A helical minibinder against flagellar FliJ

A tryptophan, flanked by methionines and a phenylalanine, is the most distinctive residue of our site on the bacterial flagellar protein FliJ. The site is helical, with glutamines and a glutamate bordering its hydrophobic side chains. All the structures and outcomes that follow come from a model, and none has been checked at the bench.

The target sequence is: MGFLSGAYGKLMAGKLVRDLQYQMTSVQSRLRRVTREIGDMEKNMQSQERNLKAQMQSQMQASVFGAMSEARVGGFDPTNMLGVTSGMTTEQYSLYSMIQQQVQQQYSMAQSMWQNMFEMEREAQLQPLKDLEDSLQTEKDNLESRLKIAQAEYDAKKEEEKAGVKGLTPDYTGQG

We start from this 72-residue minibinder: SDKAQMERNIEQLEELLEKTTDEELRETIKEQIEELREAIEAIDKGESPYALFVILMAMPVIWRVKNRLARQ

In silico complex, binder last:
């Protein structure tokens, strides 16, 4: 049984090693893809956060413009409200300051709340991908452990085959 | 005007509500629509609501709903 058992064992263990190596390649490819997708999603969400912030600032400016236009502050250009112009009367400046204070207060209240909402949404959007990444990492670790065992079995069967070959080899006496 | 913007926000939210099947998300949309309608009602009565705040809070809700629909 030594040589034939070793040869059959080596064949079966070798097949298992090859099968596990193919499975490992597949898992590694999927893991790299998911890790890339997580990175892409993080960058996309960061870009969306900047876009949302810009839209809210634009809305804030539109609200200031509307308030100044309704107050009929003649000759005042609302588009200059981020900077004080030298052309404002005392009355125009007082109205501008009051409107800016009201608008900034409402913006600050909203900003605090939607920053929390955005962070929670980012985590919720990333969680399925992170769960998949963890699952693939666990599968990879399992395959690595199984591959180590299969390789050790292959090596053992290879030594068993070698021992069997020695038993089949004639022992020559008188060899000089 | 702030009122006109609130009406546009309501239209966007109603369109998203028709596309949304997630019950929790649908409730969030309905609550936001109601807040916008209450603010409009206050303006019509001559009250001074926090109109900009209500508009600014509608925007991230719209953004969140659109993101979740895009990932279905």

The binder lays its third helix along the site, running from target Q106, past W114, to E121 and Q125, while its first helix reaches target Q59. Each variant makes one mutation in the binder and is compared with the baseline, the best design up to that point.

1. P60Y is predicted to improve binding. The proline, in the binder's third helix, rests against target W114 and M117. Tyrosine keeps both, reaches F118 and hydrogen-bonds to the backbone of M117. Elsewhere, binder M57 meets target M117, binder R64 forms a salt bridge with target E121, and the backbone of binder A51 bonds to target Q106. The ring probably fills the hydrophobic patch better, and removing a mid-helix proline may also help. Y60 joins the baseline.

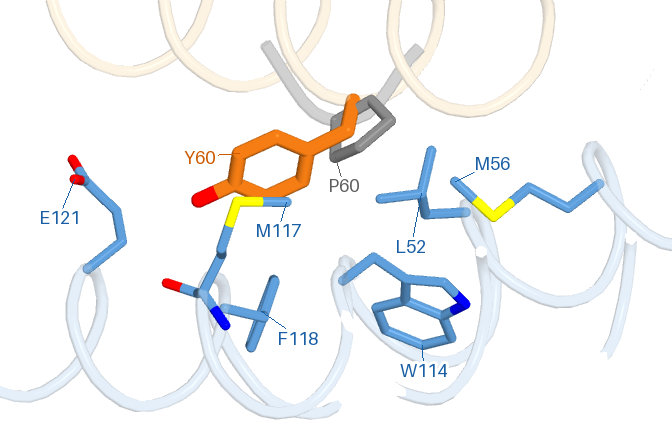
P60Y near target W114, M117 and F118, with the old side chain in gray, the new one in orange and target residues in blue. Throughout, dashed lines are the polar contacts of just the one model drawn; the description keeps to bonds found in a majority of the models.

2. Y50G is neutral in silico. This tyrosine sits in the loop before the third helix and leans on target Q106, which glycine hardly reaches. That peripheral contact seems to contribute little, and the baseline keeps Y50.

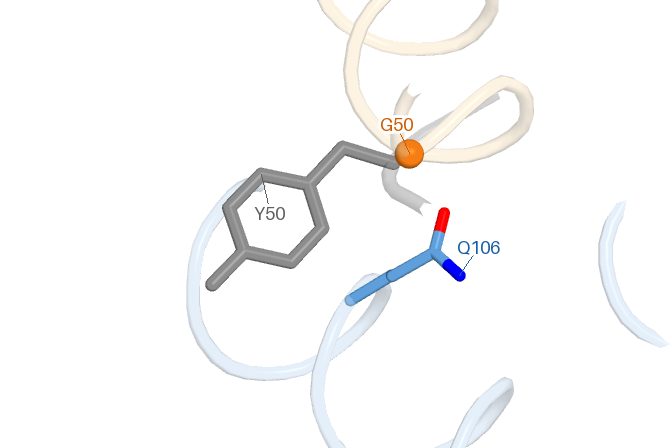
Y50G beside target Q106.

3. M57W leaves predicted binding about where it was. Methionine, in the third helix, lies against target A110, M113 and M117. Tryptophan keeps M113 and trades the others for W114, while binder R64 loses its salt bridge. One hydrophobic arrangement appears about as good as the other, so M57 stays.

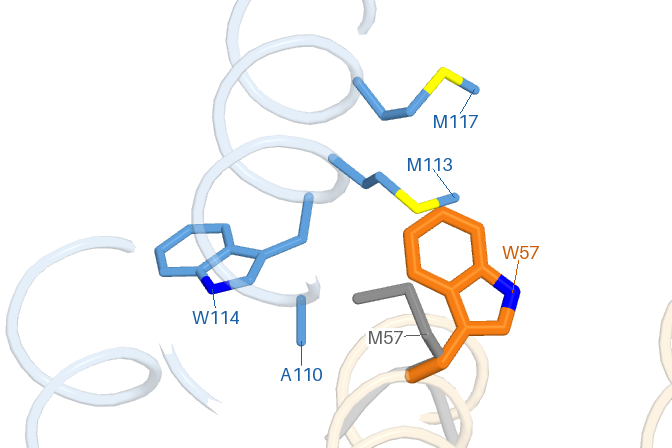
M57W among target A110, M113, W114 and M117.

4. L56R is predicted to be strongly deleterious. The leucine points from the third helix into a largely nonpolar pocket formed by target M56, Q59, Y107 and A110. With arginine, the model cannot place the binder reliably, so we have no new contacts to read. A likely cause is the cost of burying a long, charged side chain there. We keep leucine.

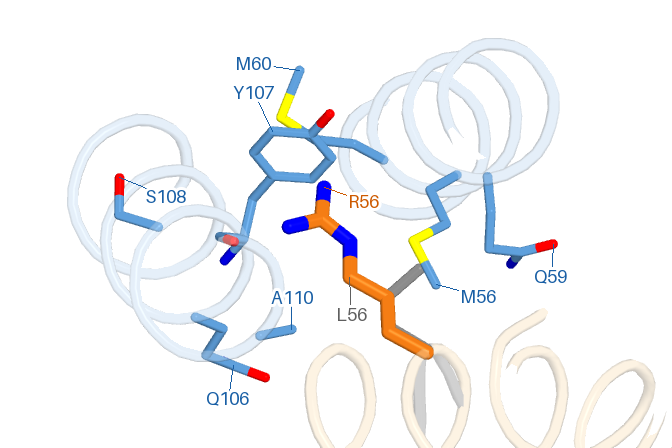
L56R, overlaid on the earlier design's pose, with target M56, Q59, Y107 and A110.

5. F53P makes the design more likely to bind, by the model. Phenylalanine, near the start of the third helix, contacts target M109, A110 and M113 and makes a backbone hydrogen bond to Q106. Proline simply sits against Q106 and M109. Binder M57 gains target W114, but binder A51 loses its bond to Q106 and binder L52 leaves target V103. The contacts alone do not explain the gain. Proline is often comfortable in a helix's first turn, and it may set this end in a favorable shape. P53 is carried forward with Y60.

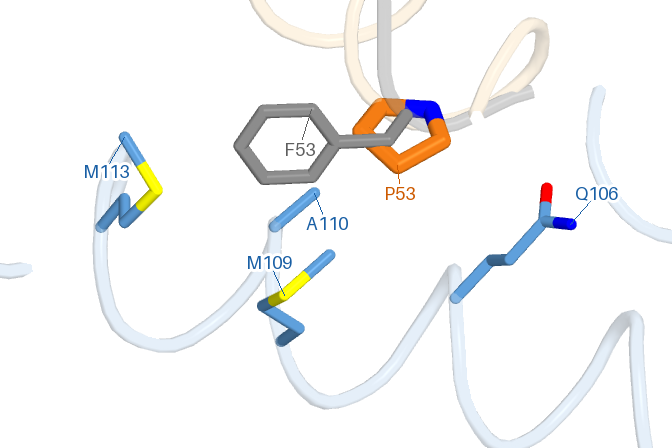
F53P alongside target Q106, M109, A110 and M113.

6. P53L underperforms badly in silico. Leucine keeps the proline's contacts with target Q106 and M109, adds A110 and restores the backbone bond to Q106. Along the helix, however, binder L52 swaps target Y107 for V103, binder M57 loses target W114, and binder W63 loses target M45, although binder R71 now rests on target Q125. Perhaps proline seats the helix in a way that neither leucine nor phenylalanine can, but the size of the drop is not obvious from the contacts. Proline stays.

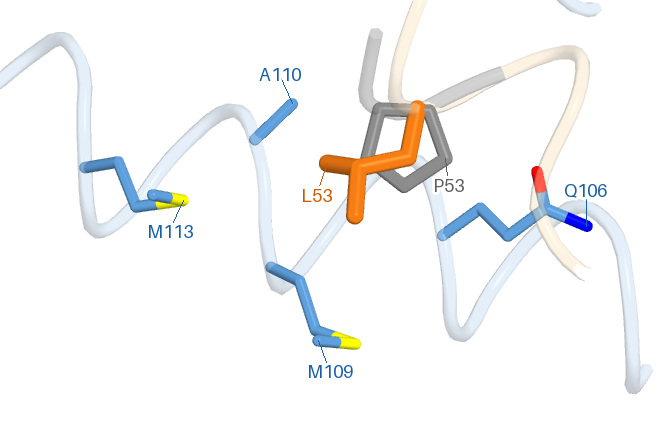
P53L with target Q106, M109, A110 and M113.

7. L56M has no clear predicted effect. Like leucine, methionine nestles against target M56, Y107 and A110, though it exchanges Q59 for Q111, and binder P53 slips off target M109. The pocket seems to accept another uncharged, hydrophobic side chain of similar size. With nothing gained, the baseline retains leucine.

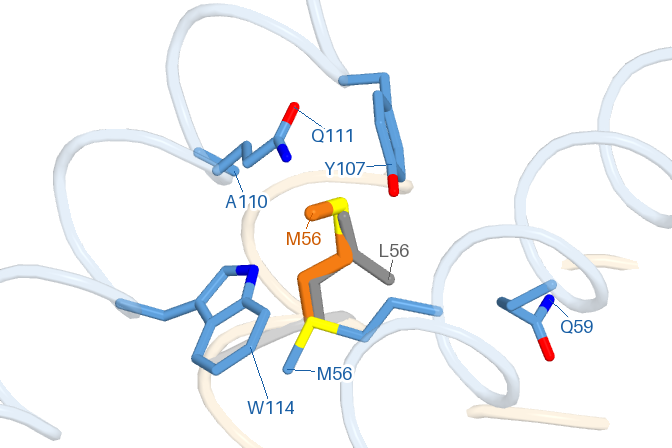
L56M among target M56, Q59, Y107, A110 and Q111.

8. I55V is predicted to be neutral. Both side chains touch target Q59 from the third helix, so the extra carbon of isoleucine appears to matter little. The baseline is unchanged.

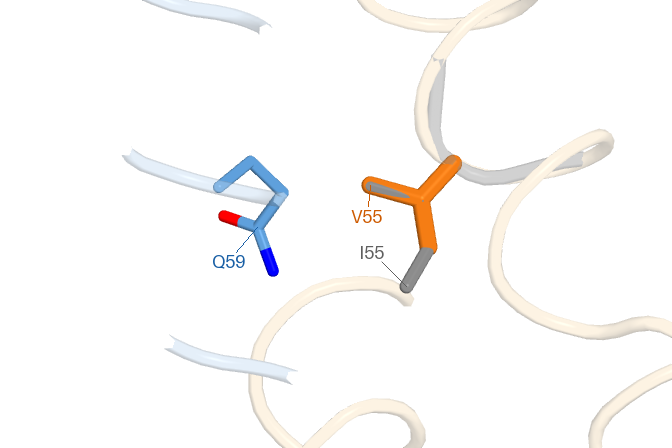
I55V next to target Q59.

9. L56K is far less likely to bind, by the model. In place of leucine's fit against target M56, Q59, Y107 and A110, we again get no trustworthy complex. Lysine and methionine are both long and flexible, yet only methionine is tolerated. Together with the arginine result, that points to buried positive charge as the problem. Leucine remains.

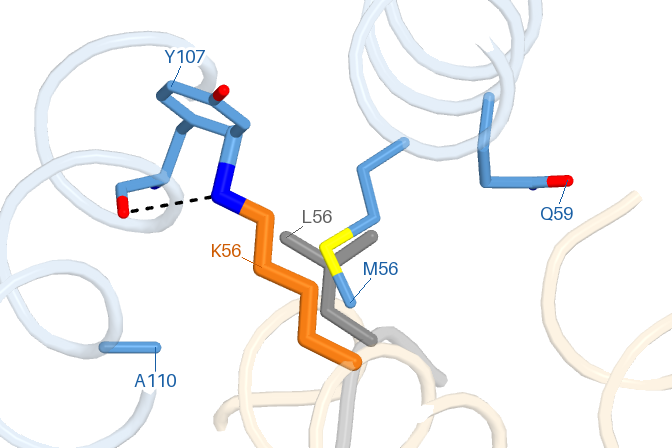
L56K with target M56, Q59, Y107 and A110.

10. W63I is predicted to impair binding. Further along the third helix, this tryptophan spans target M45, Q48, L52, F118 and E121, and hydrogen-bonds to Q48. Isoleucine only grazes target L52. Binder Y60 now touches that leucine too, but hydrogen bonds are lost from binder N67 to target Q125 and from binder R71 to target N44. A short, branched side chain presumably cannot replace the broad ring and its hydrogen-bond donor. We keep W63.

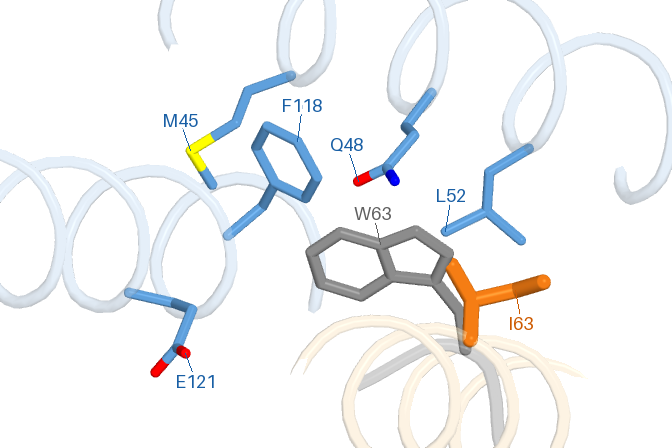
W63I amid target M45, Q48, L52, F118 and E121.

11. With D2M, predicted binding holds steady. At the start of the first helix, aspartate hydrogen-bonds to target S63, and methionine replaces that bond with a nonpolar contact to the same serine. This edge position seems to accept either chemistry, and D2 stays.

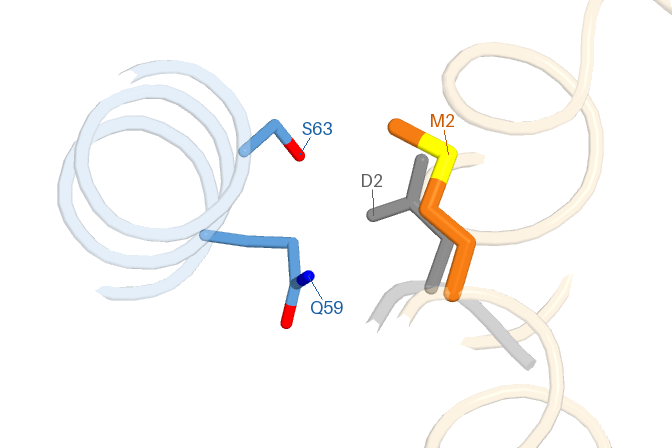
D2M near target Q59 and S63.

12. For Y60W, the predicted effect is strongly negative. Tryptophan still meets target W114 and M117, but it loses tyrosine's contact with F118 and the hydrogen bond to the M117 backbone. Binder M57 also loses target W114. Aromatic character alone is evidently not enough: the bulkier ring may fit poorly, and it has no hydroxyl at its tip. Tyrosine is retained.

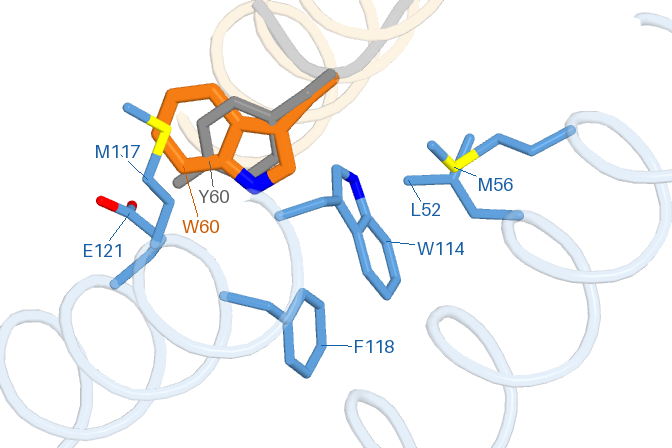
Y60W facing target W114, M117 and F118.

13. R64L performs on a par with the baseline in silico. Arginine, in the third helix, lies against target E121 and forms a salt bridge with it. Leucine keeps the contact without the charge, and binder R71 loses target M41. The bridge looks dispensable, perhaps because it is exposed to water or because binder R68 can also pair with E121. We stay with R64.

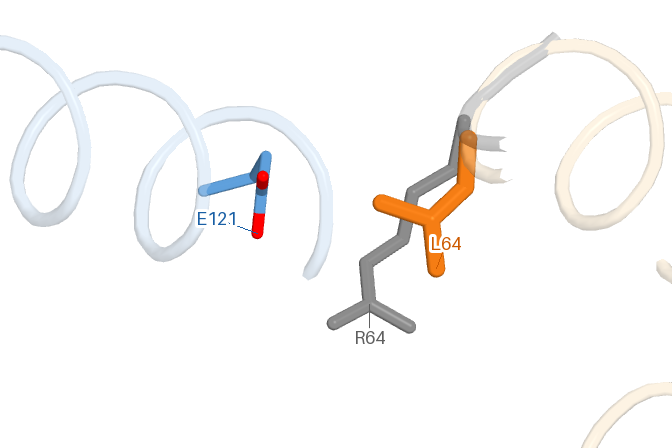
R64L beside target E121.

14. Q5N makes no clear difference to predicted binding. Glutamine reaches from the first helix to target Q59, while the shorter asparagine scarcely gets there. This contact seems to carry little weight, and the baseline keeps Q5.

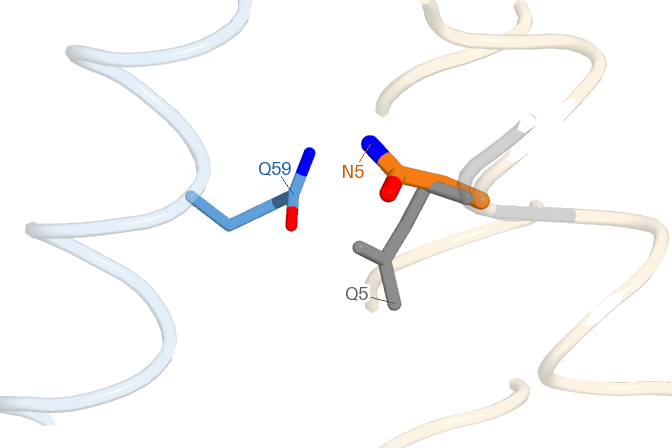
Q5N near target Q59.

15. R71L is about as likely to bind as the baseline, by the model. At the far end of the third helix, arginine touches target M41 and hydrogen-bonds to N44 and Q125. Leucine merely rests on Q125, and binder P53 loses target M109. Water may compete for such bonds at the rim of an interface, leaving them little net value. R71 remains.

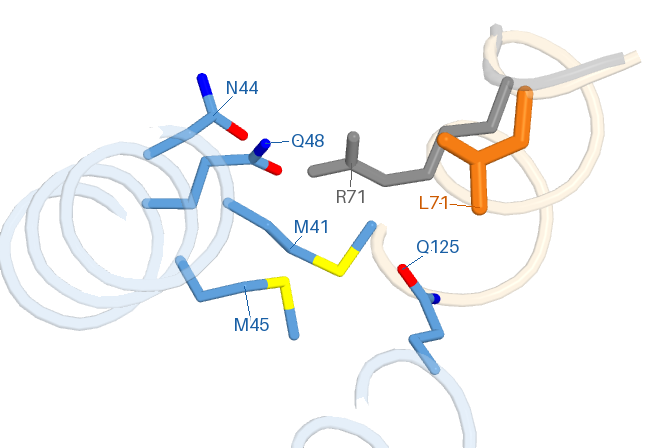
R71L with target M41, N44 and Q125.

16. Q5F is predicted to be neutral. Phenylalanine preserves the glutamine's contact with target Q59 and extends to A62. Since neither shrinking nor enlarging this side chain changes the outcome, the first helix probably plays a minor part here. Glutamine stays.

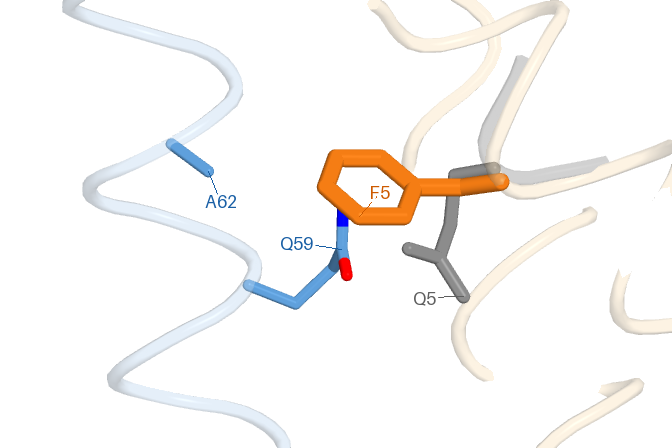
Q5F alongside target Q59 and A62.

17. I55E neither improves nor impairs predicted binding. Glutamate turns isoleucine's nonpolar contact with target Q59 into a hydrogen bond, while binder R71 loses its bond to target N44. Tolerance of both valine and glutamate suggests that binder position 55 is partly exposed, unlike its neighbor at 56. We keep isoleucine.

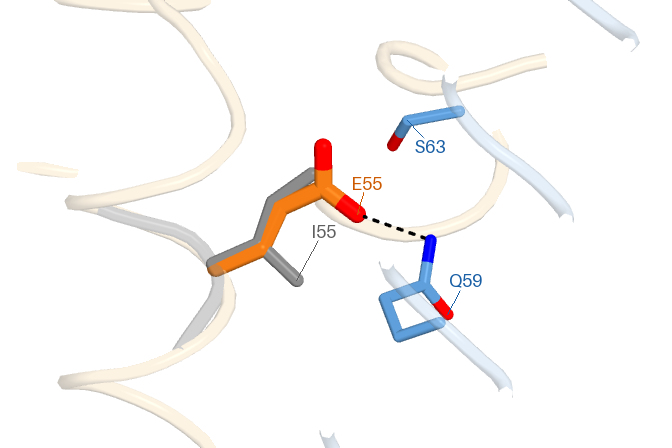
I55E near target Q59 and S63.

18. M57A comes out level with the baseline in silico. Methionine now lies against target M113, W114 and M117, whereas alanine makes no lasting contact with the target, and binder P53 loses target M109. The contacts do not explain why this costs so little. With tryptophan also neutral here, the position seems to be a secondary one, and M57 is retained.

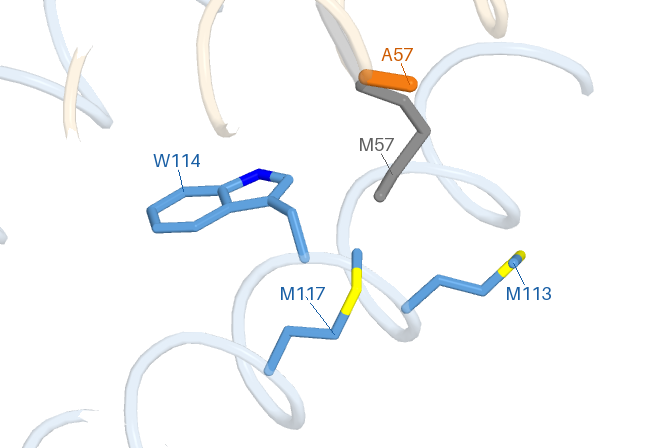
M57A facing target M113, W114 and M117.

The best design overall is variant 5, which carries P60Y and F53P. It far outperforms the starting design in silico, and the model is confident of its interface.

Its sequence is: SDKAQMERNIEQLEELLEKTTDEELRETIKEQIEELREAIEAIDKGESPYALPVILMAMYVIWRVKNRLARQ

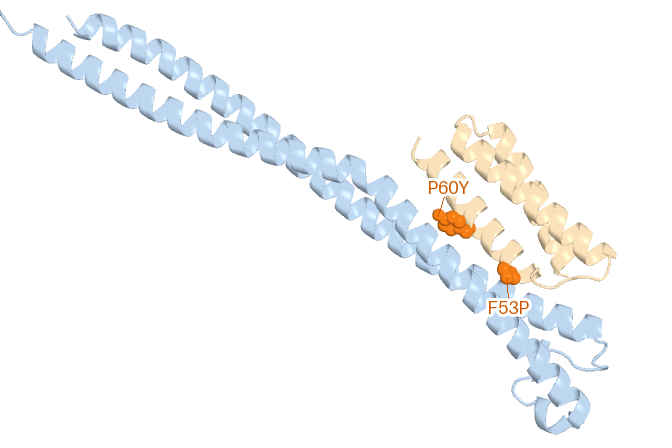
The final complex, with the target in pale blue, the binder in pale orange and the side chains that differ from the start as orange spheres.

So what does this target want? The predictions favor a helix anchored at binder positions 56, 60 and 63. Position 56 needs an uncharged, hydrophobic side chain, leucine or methionine, for the pocket lined by target M56, Y107 and A110. Position 60 does best with tyrosine, which covers target W114, M117 and F118 and bonds to the M117 backbone. Position 63 prefers tryptophan, which reaches across target M45, L52 and F118 and bonds to Q48. Near the start of the helix, proline is favored at binder position 53, beside target Q106 and M109.

Binder positions 2, 5, 50, 55, 57, 64 and 71 tolerate every mutation tried, one at a time, with no predicted gain. Binder L52, M59, N67 and R68 also touch the target, but their importance is untested. What the predictions tell us to avoid is positive charge at binder position 56, tryptophan at 60, leucine at 53, and trading the broad ring at 63 for a smaller side chain such as isoleucine.